Target, a DUF538 family protein from vascular plants (possibly one domain of it): MADQDLKKDAVVWKGPESLKQAISLLEEFKLPGGLLPLEEVIEVGYVKATGYMWITTAKKIEHNFAKIKKLVSYSTSIHGFLSDKKIAKLQGVKAKELLIWAPVGQIMADADDAVKSVHFKSFAGITKTFPTEAFALGE

Starting design, a 64-residue minibinder: NEEELIEMLVPILVRFLDALKKRGISPQNIENEDWADYLAQLRAKLGESPEGKKRFEEILKEYQ

Co-folded model of the target and the binder:
């Protein structure tokens, strides 16, 4: 199965402490750690060769990013590909727009630290831009 | 207002269906769970009224 192939040679962390590993991975790739305000994390996996990361949680959550007044939902199964300042082919994350939940396909941080913005890109190519501080840990 | 919601959602639906078409993906056979769910949500939201339902079905016919 394609899923099993994606997880080949992964490092796997299990239990609630594994959230720390997901946050560390985000920060290693220069993404804000608060992008994944997850709860009840069961496991985190990471494949260094491809950047593939997955996260399994016990239940779906909805989180309000108060500084930008955006409601974002996080499925029990989240995955994507990490690279410098980017998560590509993201699955399991949706933002509420016009009373419906739109899937987030990519998140990118600016290359220029002076700008300090984060960009959310939908499947259809619509990009929404927010200040990075909206996604700090604890927000 | 029902009419305003329809006019806001129709361009979103068209843009999504265009993106599927560019990738050769039929709206009747979407394998990505999140994309299939998004289309289902658009169908449900537009379908809250007879006019919205009619608009959804007319648009969908143009994309197979």
């Amino acid at each position: 199965m394609a899923d099993q192939d994606l997880k080949k040679d992964a490092v796997v962390w299990k239990g609630p402490e594994s959230l720390k590993q997901a946050i560390s991975l985000l920060e290693e790739f220069k993404l804000p750690g608060g992008l994944l305000p997850l709860e009840e994390v069961i496991e985190v996996g990471y494949v260094k060769a491809t950047g593939y990361m997955w996260i399994t949680t016990a239940k779906k959550i909805e989180h309000n990013f108060a500084k930008i007044k955006k409601l974002v939902s996080y499925s029990t199964s989240i995955h994507g590909f990490l690279s410098d300042k980017k998560i590509a082919k993201l699955q399991g994350v949706k933002a509420k727009e016009l009373l419906i939940w739109a899937p987030v396909g990519q998140i990118m941080a600016d290359a220029d630290d002076a700008v300090k913005s984060v960009h959310f890109k939908s499947f259809a190519g619509i990009t929404k831009t927010f200040p990075t501080e909206a996604f700090a840990l604890g927000e | 207002n029902e009419e305003e919601l329809i006019e806001m959602l129709v361009p979103i639906l068209v843009r999504f269906l265009d993106a599927l078409k560019k990738r050769g993906i039929s709206p009747q056979n979407i394998e990505n769970e999140d994309w299939a769910d998004y289309l289902a949500q658009l169908r449900a939201k537009l379908g809250e009224s007879p006019e919205g339902k009619k608009r959804f079905e007319e648009i969908l016919k143009e994309y197979q």

The site on the target comprises strand residues V93, K94, I100, W101, A102, P103 and I126, and loop residues L90, Q91, G92, L98, L99, F123 and A124. The binder meets it with two helices and the loop between them. All structures and binding effects described here are computed, and none has been measured.

## Step 1: I12A and R43K

Q: The binder's I12, in helix 1, rests against the target's L98, while R43, in helix 2, has no lasting target contact. How do I12A and R43K together compare with the start?

A: The pair is predicted to be advantageous and becomes the current lead. Neither new residue touches the target steadily, and the binder's R15 and D34 lose contact with the target's A124 and P103, respectively. These losses do not explain the gain, and neither edit can be credited alone.

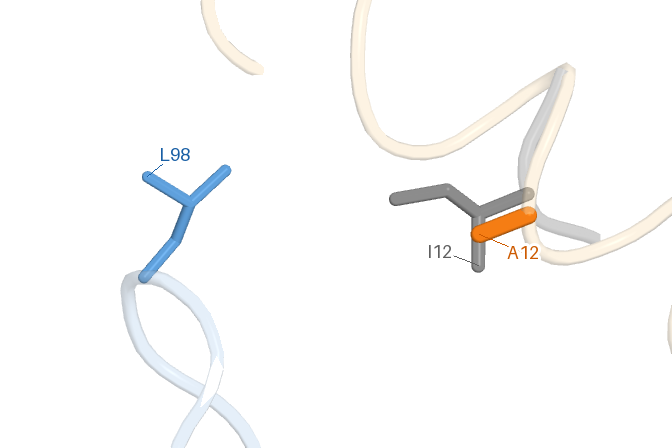
I12A beside the target's L98, with the old side chain in gray, the new one in orange and target residues in blue. Each close-up shows one of several predicted models, with close polar atoms joined by dashes; the discussion ignores those that don't recur across predictions.

## Step 2: Y38F

Q: The binder's Y38, in helix 2, lies across the target's I100, W101, A102 and P103. What happens when Y38F removes its hydroxyl?

A: The design comes out behind the current lead in the prediction. F38 touches the same residues, so the contacts leave the drop unexplained. The hydroxyl may suit a partly exposed spot on this strand.

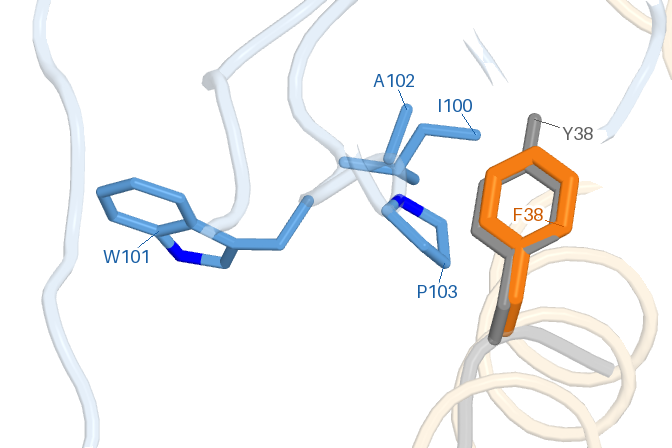
Y38F with the target's I100, W101, A102 and P103.

## Step 3: D34E

Q: In helix 2, the binder's D34 hydrogen-bonds to the backbone of the target's G92 and forms a salt bridge with its K94. What does the longer acid of D34E do?

A: The predicted effect is positive, and D34E joins the current lead. E34 keeps the G92 hydrogen bond and still touches K94, though without the salt bridge, and now reaches Q91 and P103. The extra methylene probably allows broader packing, while the binder's D37 still pairs with K94.

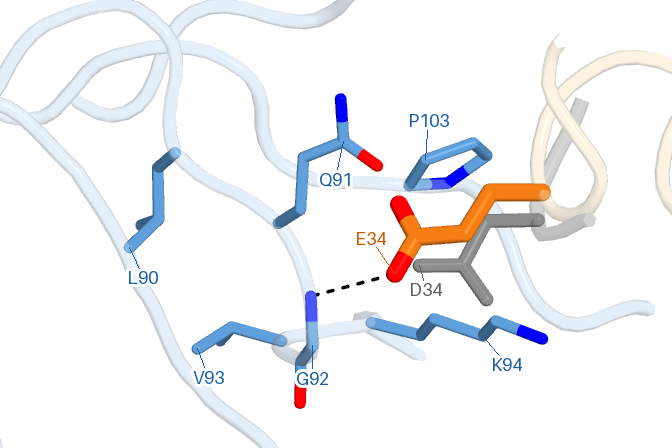
D34E with the target's Q91, G92, K94 and P103.

## Step 4: R23M

Q: The binder's R23, in helix 1, leans on the target's F123. How does the uncharged side chain of R23M fare?

A: It is inferior to the current lead by the score. M23 still touches F123. Methionine generally suits an aromatic neighbor, but this position may be exposed enough to prefer a polar tip.

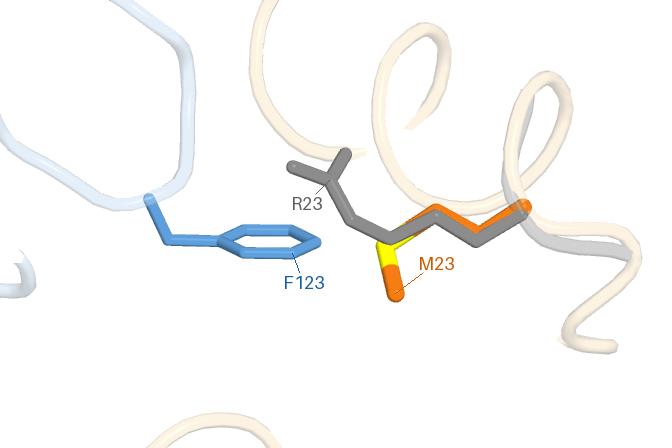
R23M beside the target's F123.

## Step 5: R23E

Q: What if the same arginine against the target's F123 has its charge reversed by R23E?

A: The edit is predicted to be tolerated, with little change, and the current lead keeps R23. E23 also touches F123. Taken with methionine, this suggests that the position suits an aliphatic stem ending in a charge of either sign.

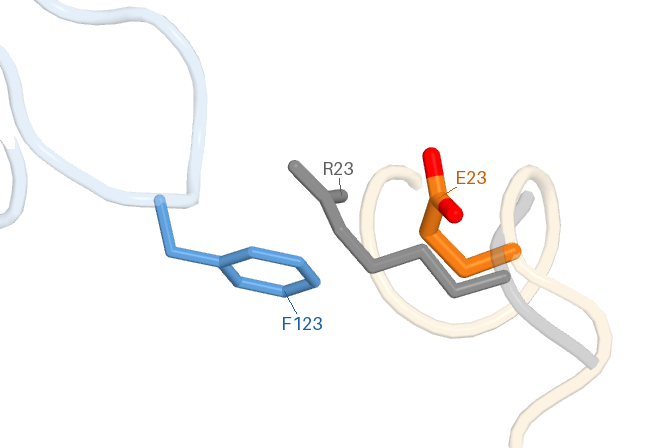
R23E beside the target's F123.

## Step 6: L9F and Y38L

Q: The binder's L9, in helix 1, touches the target's L98, and Y38 covers the target's I100 through P103. What follows from L9F with Y38L?

A: The pair falls far behind the current lead in the prediction. F9 meets L99 and I100 instead of L98, L38 keeps only P103, and the binder's L42 and K45 both lose I100. Poorer coverage of the strand is a likely cause, though this step cannot separate the edits.

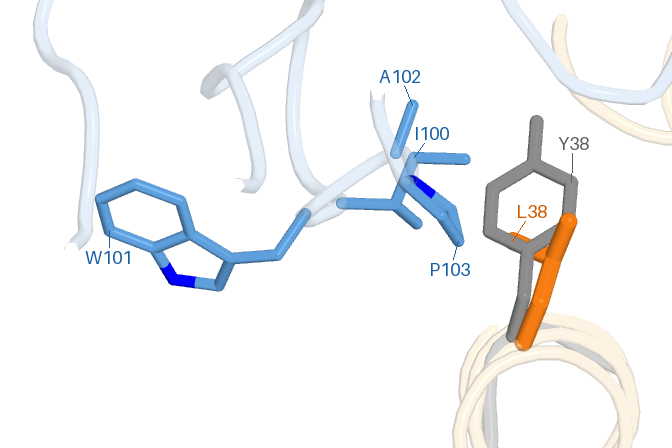
Y38L with the target's I100, W101, A102 and P103.

## Step 7: Y38L

Q: With L9 left in place, what does Y38L alone do to the binder's hold on the target's I100 through P103?

A: It is predicted to be severely damaging. L38 again reaches only P103, and the binder's A19 loses the target's A124. Leucine seems too short to span the strand as a flat ring does. This edit could account for the previous drop by itself, leaving the effect of L9F unknown.

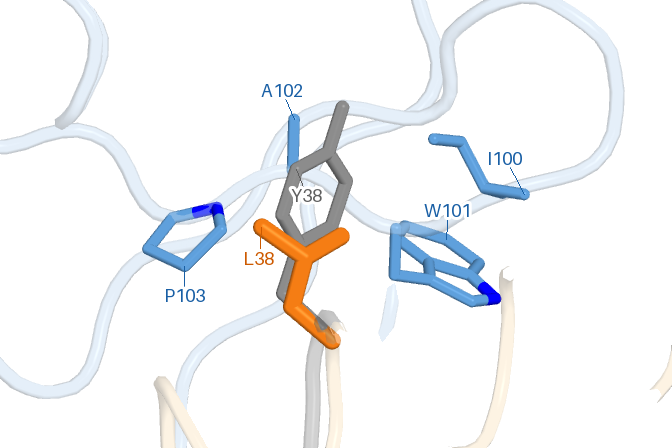
Y38L as a single edit, with the target's I100, W101, A102 and P103.

## Step 8: R23E and W35Y

Q: The binder's R23 and, from helix 2, W35 both contact the target's F123. How do R23E and W35Y perform together?

A: The predicted effect is negative, although both new residues still touch F123. Since R23E alone makes little difference, W35Y is the likelier cause. Tyrosine's smaller ring may fill the space beside F123 less well.

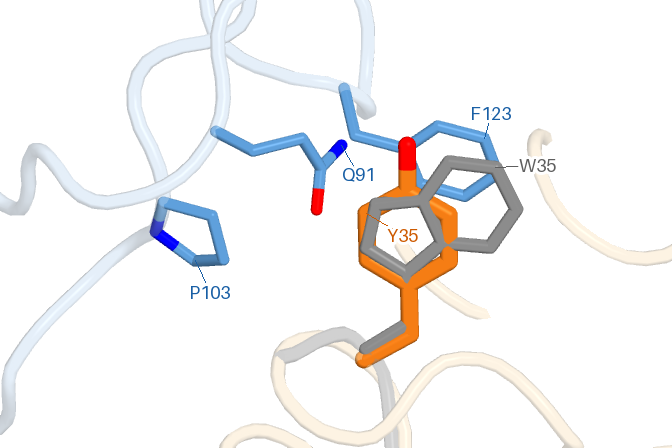
W35Y with the target's Q91, P103 and F123.

## Step 9: P11E

Q: The binder's P11 sits in helix 1 with no stable target contact. What comes of P11E?

A: The variant is superior by the score, so P11E is carried into the current lead. E11 makes no stable target contact either, so any explanation is indirect. Proline lacks the backbone NH used in helical hydrogen bonding, and replacing it may steady the helix. The added negative charge could also contribute.

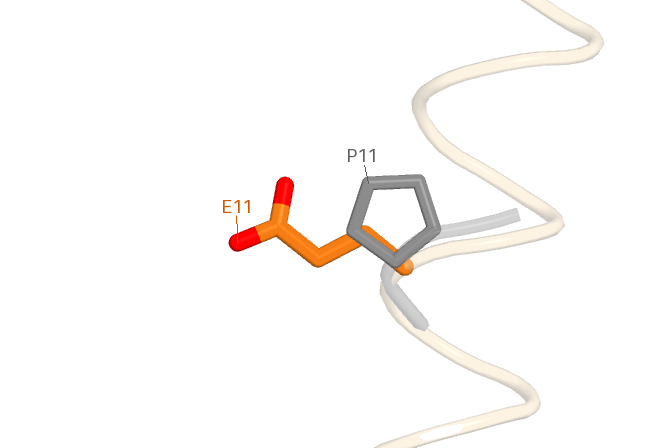
P11E, with no target residue close enough to be drawn.

## Step 10: W35A and Q41H

Q: The binder's W35 touches the target's F123. Q41, also in helix 2, lies against the target's I100 and W101 and hydrogen-bonds to the W101 backbone. What is the effect of W35A with Q41H?

A: The combination is far inferior to the current lead by the score. The prediction cannot place the binder reliably, so new contacts cannot be described. Alanine removes a large aromatic surface and histidine may miss the hydrogen bond, and either or both could be responsible.

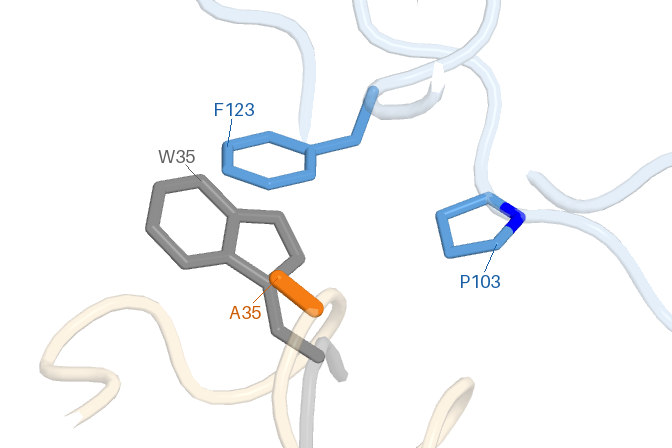
W35A with the target's P103 and F123.

## Step 11: L5Y

Q: Early in helix 1, the binder's L5 sits against the target's L98. What does L5Y change?

A: The design comes out about level in the prediction, and the current lead retains L5. Y5 keeps the L98 contact and adds a hydrogen bond to that residue's backbone. Such a bond may do little more than replace one with water.

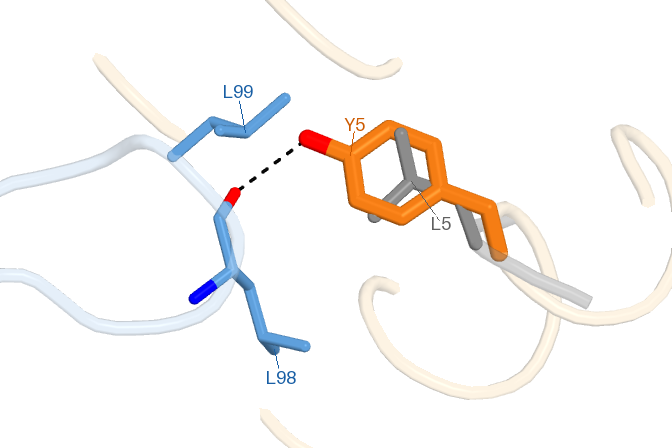
L5Y with the target's L98 and L99.

## Step 12: A19W and Q41M

Q: The binder's A19, in helix 1, sits against the target's F123 and A124, and Q41 hydrogen-bonds to the target's W101 backbone. How do A19W and Q41M fare?

A: Together they are predicted to be highly damaging, and no dependable bound arrangement emerges. Tryptophan may crowd the F123 loop, and methionine cannot reproduce glutamine's hydrogen bond. Neither edit is tested alone, so the cause stays unresolved.

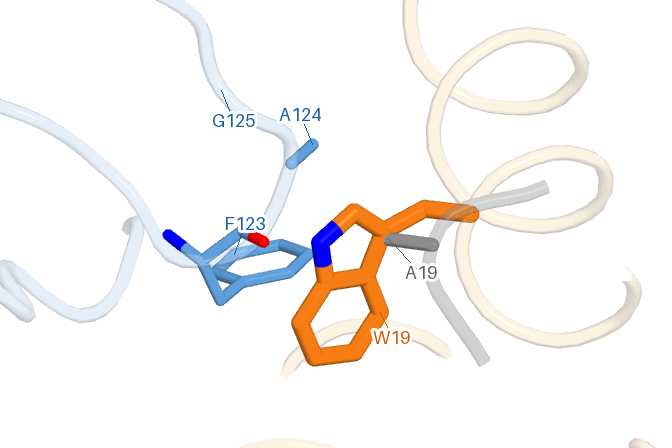
A19W with the target's F123, A124 and G125.

## Step 13: A12I and D37E

Q: The binder's A12 only grazes the target's L98, while D37, in helix 2, forms a salt bridge with the target's K94. What results from A12I with D37E?

A: The pair comes out behind the current lead in the prediction. I12 regains contact with L98 and E37 keeps the salt bridge, but the binder's A19 loses the target's A124. Extra bulk at position 12 may shift helix 1, which would fit step 1, but a second edit clouds both comparisons.

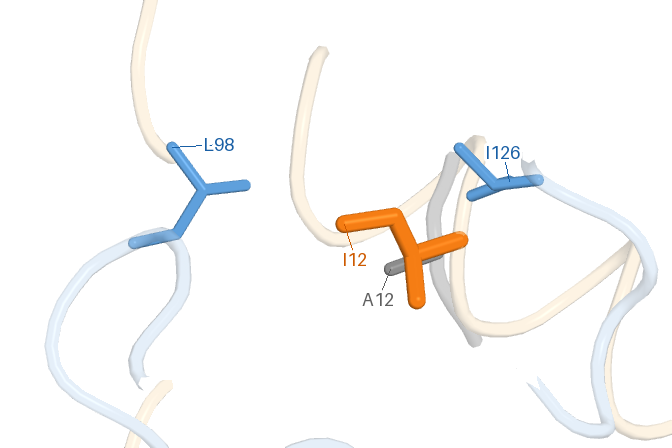
A12I with the target's L98 and I126.

## Step 14: Y38W

Q: The binder's Y38 spans the target's I100 through P103. How does the larger ring system of Y38W fit there?

A: The predicted effect is strongly negative. W38 touches I100, A102 and P103 but loses W101. With phenylalanine and leucine also behind, the strand appears to prefer tyrosine's particular shape and polar tip.

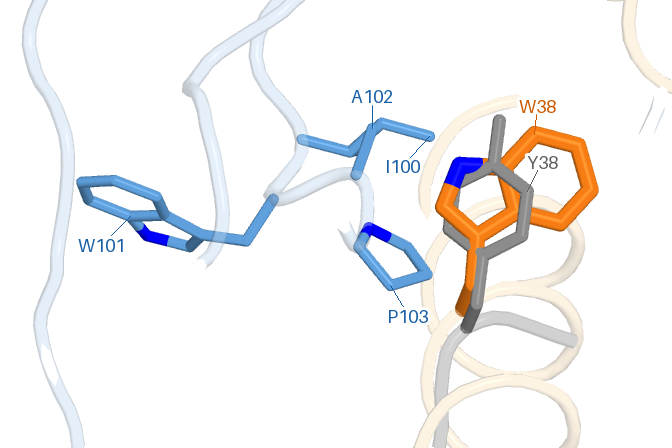
Y38W with the target's I100, W101, A102 and P103.

## Step 15: R15Y

Q: The binder's R15, in helix 1, rests on the target's I126. What happens with R15Y?

A: The edit is predicted to be tolerated but brings no clear gain, so R15 stays. Y15 also touches I126, suggesting that a ring and arginine's aliphatic stem serve about equally here.

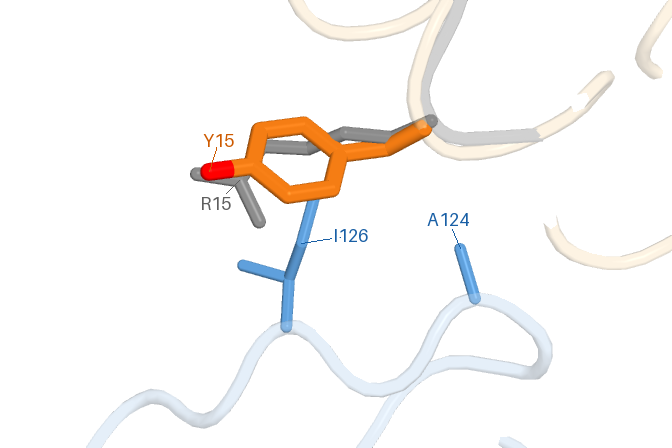
R15Y with the target's A124 and I126.

## Step 16: K45R

Q: The binder's K45, in helix 2, lies along the target's L99 and I100. What does K45R, which keeps the charge, do?

A: It is inferior to the current lead by the score. R45 touches the same residues, so the contacts offer no explanation. Lysine's slimmer end may fit better beside these nonpolar side chains.

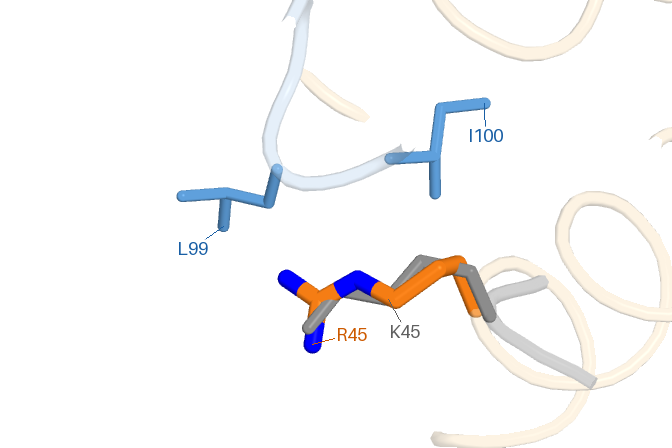
K45R with the target's L99 and I100.

## What the target wants

The best design carries P11E, I12A, D34E and R43K. It is far superior to the start by the score, and its interface is predicted with confidence.

Final design: NEEELIEMLVEALVRFLDALKKRGISPQNIENEEWADYLAQLKAKLGESPEGKKRFEEILKEYQ

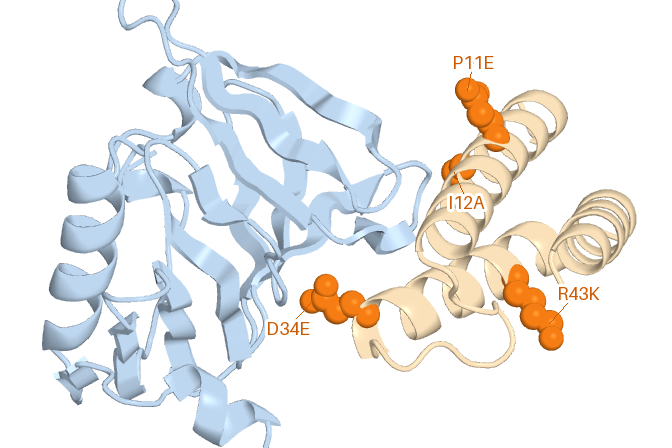
The final complex, with the target in pale blue, the binder in pale orange and side chains that differ from the start as orange spheres.

The predictions favor a largely nonpolar interface with a few well-placed polar groups. Along the target's I100 through P103, they favor tyrosine at binder position 38 over leucine, tryptophan or phenylalanine. Beside it, the binder's Q41 hydrogen-bonds to the target's W101 backbone, L42 touches I100, and K45, preferred to arginine, covers L99 and I100.

The target's F123 is surrounded by the binder's F16, A19, L20, R23 and W35. Here the predictions favor a charged residue over methionine at 23, and probably tryptophan at 35. Keeping A19 small and Q41 intact is prudent, though those positions are changed only in paired edits.

At the polar patch, the predictions favor glutamate over aspartate at binder position 34, reaching the target's G92 backbone, while the binder's N32 bonds to Q91 and D37 pairs with K94. The binder's L5, M8 and L9 cover the target's L98, and R15 covers I126, with tyrosine tolerated at 5 or 15. Within helix 1, the predictions favor glutamate over proline at 11 and, tentatively, avoiding extra bulk at 12.